Interviewer: The target is a DUF2249 domain-containing protein from Halobacteria: MHTRLATRQTSMYSIEGVFDRTDAPADRPRDHLDVRSMGPPNPLAKTLERLPELDDDVVLVQRNDRVPQFLLPKLDERGYAYESVEREDDVVTLIWRDA

The starting nanobody, numbered sequentially along its chain, is: EVQLVESGGGLVQPGGSLRLSCAASGFRFSARSMSWVRQAPGKGLEWIGRIYSRGSTTYNPSLKSLVTISRDNSKNTLYLQMNSLRAEDTATYYCATGVIHVGGLMYFIRWGQGTTVTVSS

Designer: The structures here are computed rather than measured, so every effect on binding is a prediction.

Interviewer: The first round is V102R, in the binder's CDR3, where valine rests against target Glu86. Is this variant worth pursuing for binding?

Designer: No, it is predicted to bind worse than the start. No reliable pose emerges, so a nearby acid is evidently no guarantee of a useful salt bridge.

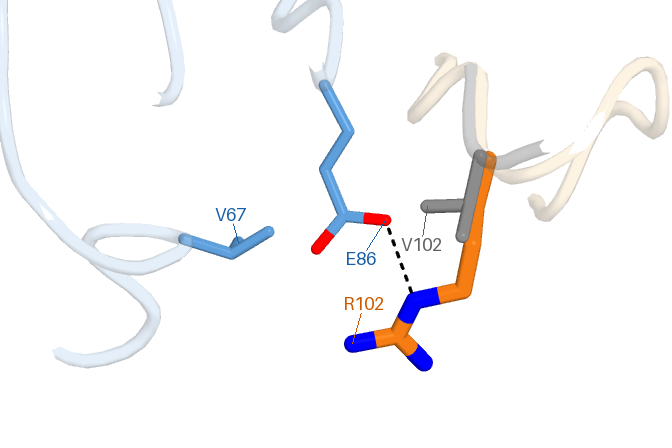
V102R beside target Val67 and Glu86, with the old side chain gray, the new one orange and target residues blue. The close-ups each come from a single predicted structure, whose polar contacts are dashed; a bond that most other predictions lack is treated as absent in the text.

Interviewer: Binder Phe27, in CDR1, has no steady target contact. Estimate whether F27H improves, impairs, or maintains binding.

Designer: It likely impairs it. The variant's placement is uncertain, and contacts don't explain the loss. Phenylalanine may support the loop better than the more polar histidine.

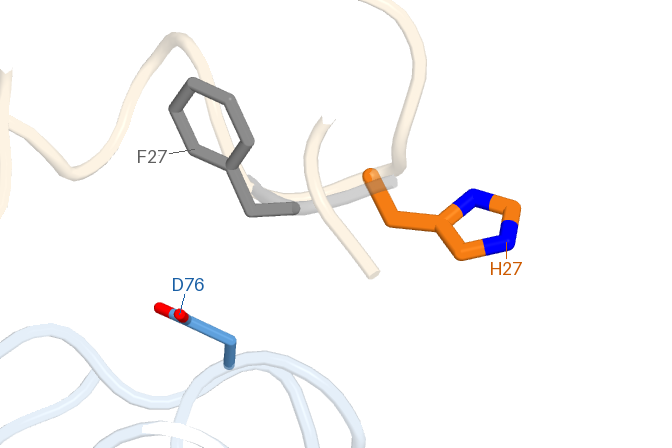
F27H laid onto the earlier pose, near target Asp76.

Interviewer: In CDR2, Ser53 hydrogen-bonds to target Asp23 through both backbone and side chain. Does S53Y confer improved recognition?

Designer: No, predicted recognition worsens, with no dependable pose. Tyrosine keeps a hydroxyl, but probably holds it too far out to replace serine's.

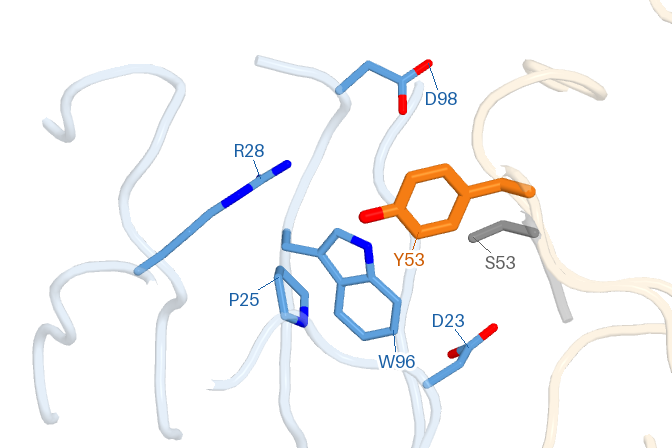
S53Y with target Asp23, Pro25, Arg28, Trp96 and Asp98.

Interviewer: Back at the binder valine touching target Glu86, does V102E weaken binding?

Designer: Yes, it is expected to. Its contacts can't be assigned, though placing one acid beside another plausibly causes repulsion.

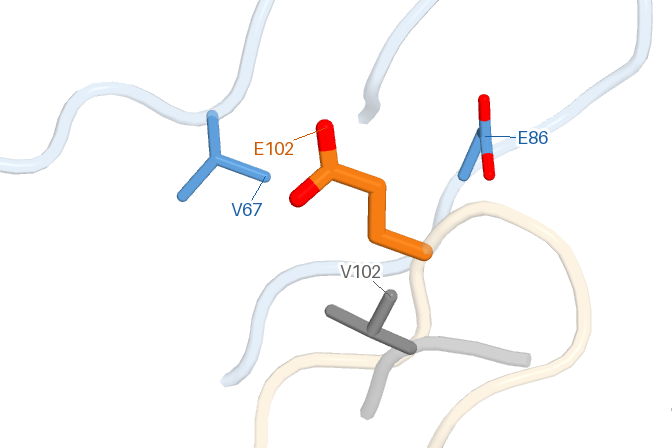
V102E near target Val67 and Glu86.

Interviewer: Is the binder improved by V102I, at that same contact with target Glu86?

Designer: It appears so, by a large predicted margin, and this becomes the running best. Ile102 still lies against Glu86, and binder Tyr107 gains contact with target Thr3. Isoleucine stays nonpolar and branched, unlike the charged replacements, and its extra carbon may fill the space better.

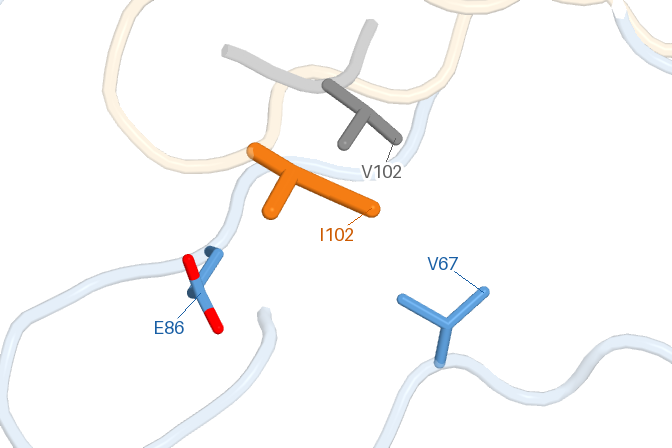
V102I near target Val67 and Glu86.

Interviewer: With V102I carried forward, next is I100M. This CDR3 isoleucine nestles against target Val67, Leu72 and Ser84. Is the variant worth pursuing?

Designer: No, modelled binding is far worse, and no clear pose forms. Methionine is also hydrophobic, so the patch may need isoleucine's compact, branched shape.

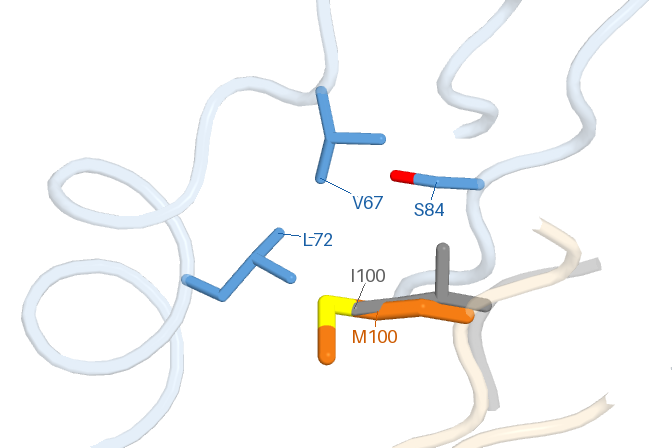
I100M with target Val67, Leu72 and Ser84.

Interviewer: Phe108, in CDR3, only grazes target His2 and Thr3. What is your estimate for F108L?

Designer: It likely impairs binding severely, leaving the pose unresolved. Such faint contacts don't account for that, but the ring might brace the loop.

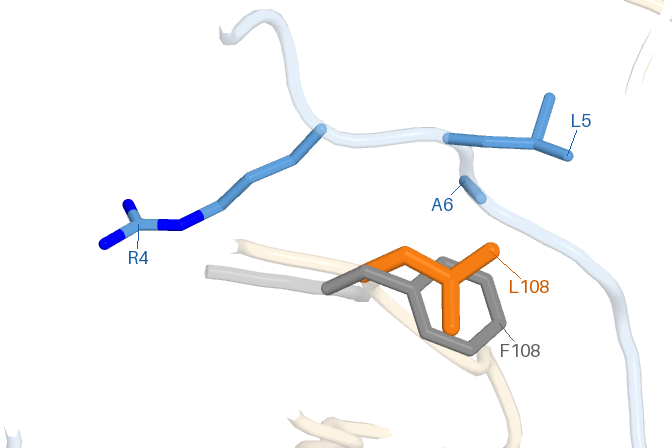
F108L near target Arg4, Leu5 and Ala6.

Interviewer: I102D replaces the binder isoleucine lying against target Glu86. Does it improve recognition?

Designer: No, computed recognition falls sharply, without a trustworthy pose. Arginine, glutamate and aspartate all lose here, suggesting that the position needs nonpolar packing despite its acidic neighbor.

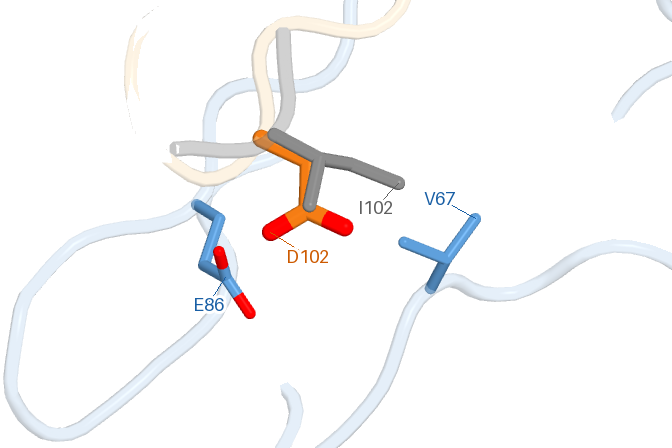
I102D laid onto the earlier pose, near target Val67 and Glu86.

Interviewer: Ile109, in CDR3, sits against target Leu72 and Tyr82. Does I109N weaken binding?

Designer: Yes, greatly, according to the prediction. The new contacts are uncertain, but a polar amide is probably a poor partner for those leucine and aromatic surfaces.

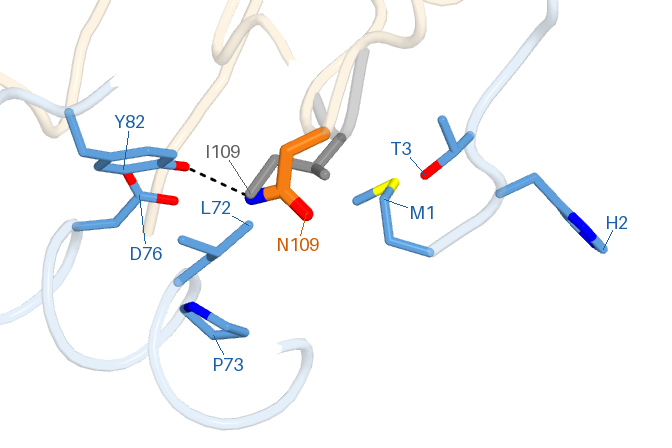
I109N with target residues including Leu72, Pro73, Asp76 and Tyr82.

Interviewer: Its CDR3 neighbor Arg110 forms a salt bridge with target Asp76. Is the binder improved by R110Y?

Designer: It appears not; predicted binding is much worse, with no settled placement. Tyrosine lacks the positive charge, and losing the bridge is a likely cause.

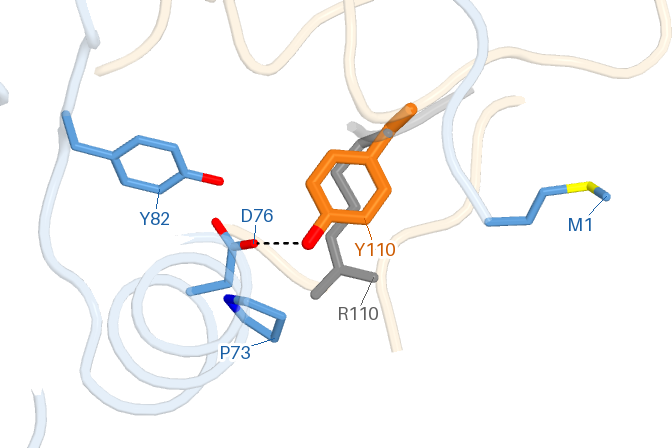
R110Y with target Met1, Pro73, Asp76 and Tyr82.

Interviewer: Tyr107, also in CDR3, leans on target Thr3. Is the Y107D variant worth pursuing?

Designer: No, it is expected to bind far worse, and it can't be placed reliably. The cost could come from removing the ring or from bringing another acid toward an acidic surface.

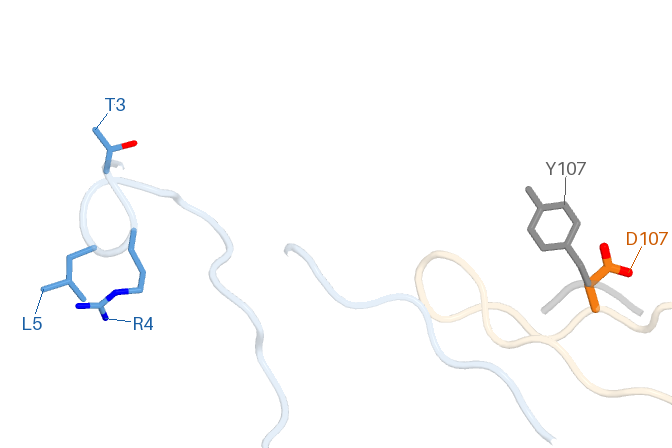
Y107D near target Thr3, Arg4 and Leu5.

Interviewer: Gly103, in CDR3, makes a backbone hydrogen bond to target Glu86. Would G103F improve, impair, or maintain binding?

Designer: It likely impairs it heavily. No convincing pose appears. The loop may need a backbone shape that favors glycine, or lack room for a ring.

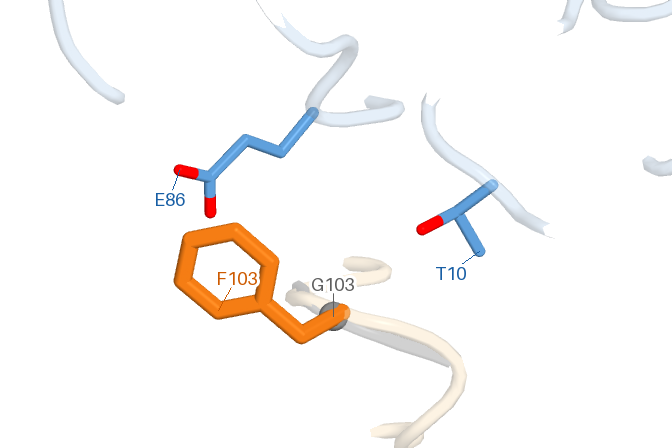
G103F near target Thr10 and Glu86.

Interviewer: Thr58, in CDR2, just brushes target Arg8. Does T58D confer improved recognition?

Designer: Yes, predicted recognition improves, making T58D/V102I the running best. Asp58 has no steady target contact, but the pose shifts. Binder Arg28 gains packing against target Asp98, while binder Tyr52 and Tyr107 lose contact with target Thr22 and Thr3, respectively. These changes don't clearly explain the gain, which may be indirect.

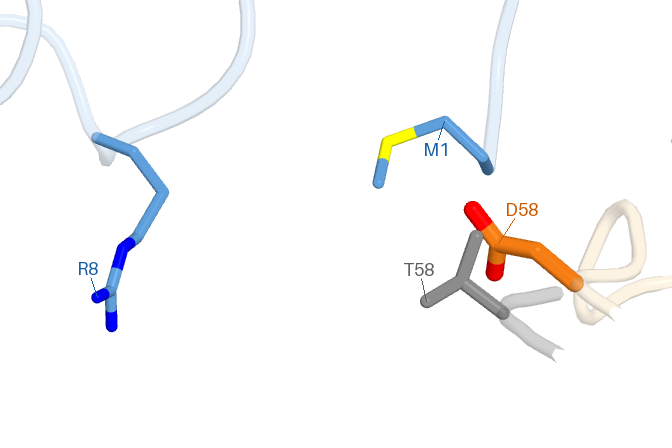
T58D with target Met1 and Arg8.

Interviewer: In that running best, CDR1's Arg28 touches target Gly79 and Asp98, forming a salt bridge with the latter. Does R28S weaken binding?

Designer: No, it is predicted to strengthen it, and the edit is kept. Ser28 hydrogen-bonds to Asp98. Binder Ala31 gains a backbone hydrogen bond to target Trp96, while binder Arg32 loses its packing against target Tyr82. The smaller residue may let CDR1 settle better, outweighing the lost bridge.

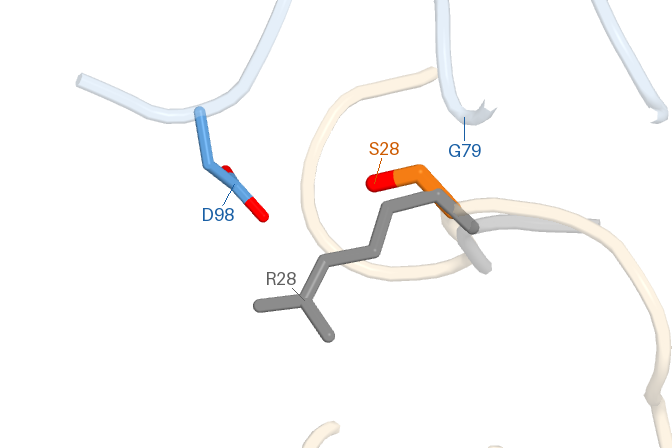
R28S with target Gly79 and Asp98.

Interviewer: Building on R28S/T58D/V102I, I100W replaces the isoleucine against target Val67, Leu72 and Ser84. Is the binder improved?

Designer: It appears not; computed binding drops steeply, and the pose is undetermined. Tryptophan is probably too bulky. As with methionine, hydrophobicity alone seems insufficient.

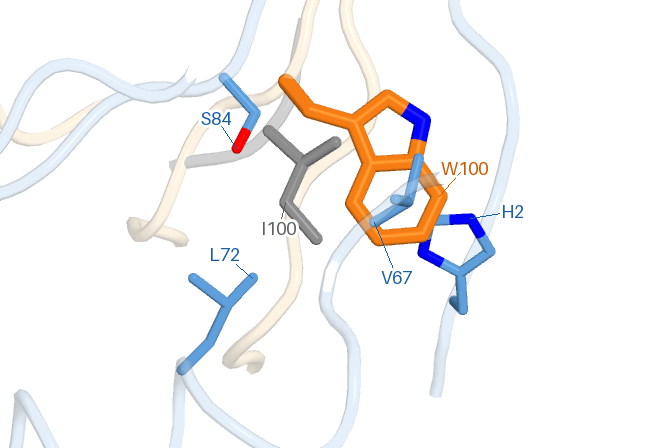
I100W with target His2, Val67, Leu72 and Ser84.

Interviewer: Arg32, in CDR1, makes a salt bridge with target Asp76, hydrogen-bonds to the target's Tyr80 backbone and touches its Ala81. Is R32Y worth pursuing?

Designer: No, it is predicted to bind worse. Tyr32 keeps the backbone bond and lies against target Tyr80, Ala81 and Tyr82, but the bridge is gone and the pose shifts. Binder Arg110 gains a salt bridge with target Glu77, while binder Ala31 and Ile109 lose their contacts with target Trp96 and Pro73, respectively. The added contacts apparently can't make up for those losses.

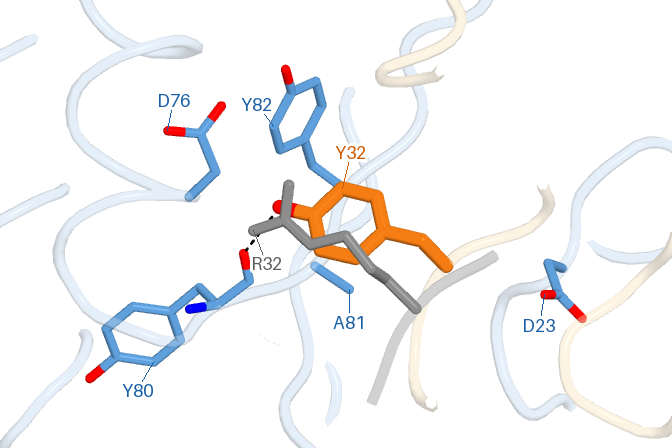
R32Y with target Asp23, Asp76, Tyr80, Ala81 and Tyr82.

Interviewer: Binder Ile100 still meets target Val67, Leu72 and Ser84. Estimate the effect of I100T.

Designer: It likely impairs binding greatly. Thr100 reaches Val67 and Ser84 but no longer Leu72. Binder Arg32 trades packing on target Ala81 for Tyr82, and binder Leu105 picks up target Arg4. Threonine is branched but shorter and polar, so together with methionine and tryptophan it suggests that size, shape and hydrophobicity all matter.

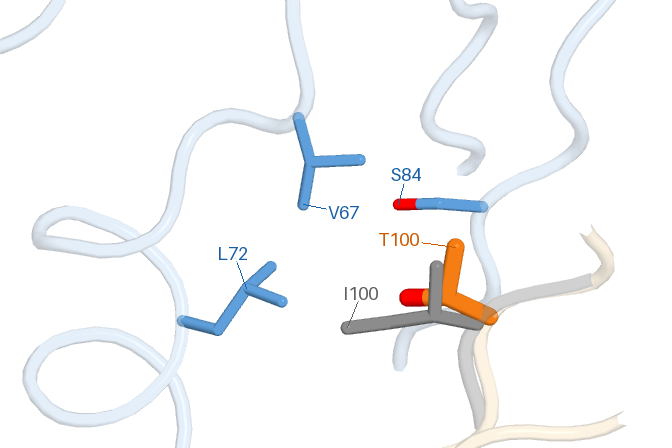
I100T with target Val67, Leu72 and Ser84.

Interviewer: Which design is best overall?

Designer: R28S/T58D/V102I, which has a confidently modelled interface and is predicted to bind far better than the start: EVQLVESGGGLVQPGGSLRLSCAASGFSFSARSMSWVRQAPGKGLEWIGRIYSRGSTDYNPSLKSLVTISRDNSKNTLYLQMNSLRAEDTATYYCATGVIHIGGLMYFIRWGQGTTVTVSS

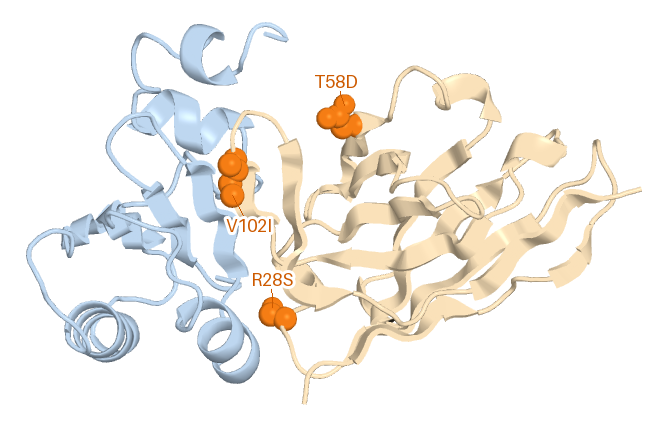
The whole final complex, with the target pale blue, the binder pale orange and side chains that differ from the start as orange spheres.

Interviewer: What does this target want from a binder?

Designer: The predictions favor a CDR3 that pairs with the target's strand, with binder Val99 and His101 making backbone hydrogen bonds along target Ser84 to Glu86. Around that pairing, they favor branched, nonpolar side chains on the binder: Ile100 against target Val67 and Leu72, Ile102 against target Glu86, and Ile109 against target Leu72, Pro73 and Tyr82.

The target's acids take two kinds of partner. Binder Arg32 and Arg110 form salt bridges with target Asp76, and binder Arg50 and Arg54, neither varied here, pair with target Glu83 and Asp27. Small hydrogen-bonding residues are favored elsewhere, with binder Ser53 at target Asp23 and binder Ser28 at target Asp98.

On the binder, the predictions argue against charge at 102, a different size or shape at 100, a polar residue at 109, and tyrosine at 32, 53 or 110. They also favor keeping Phe27, Gly103, Tyr107 and Phe108, which may shape the loops despite their limited contact with the target.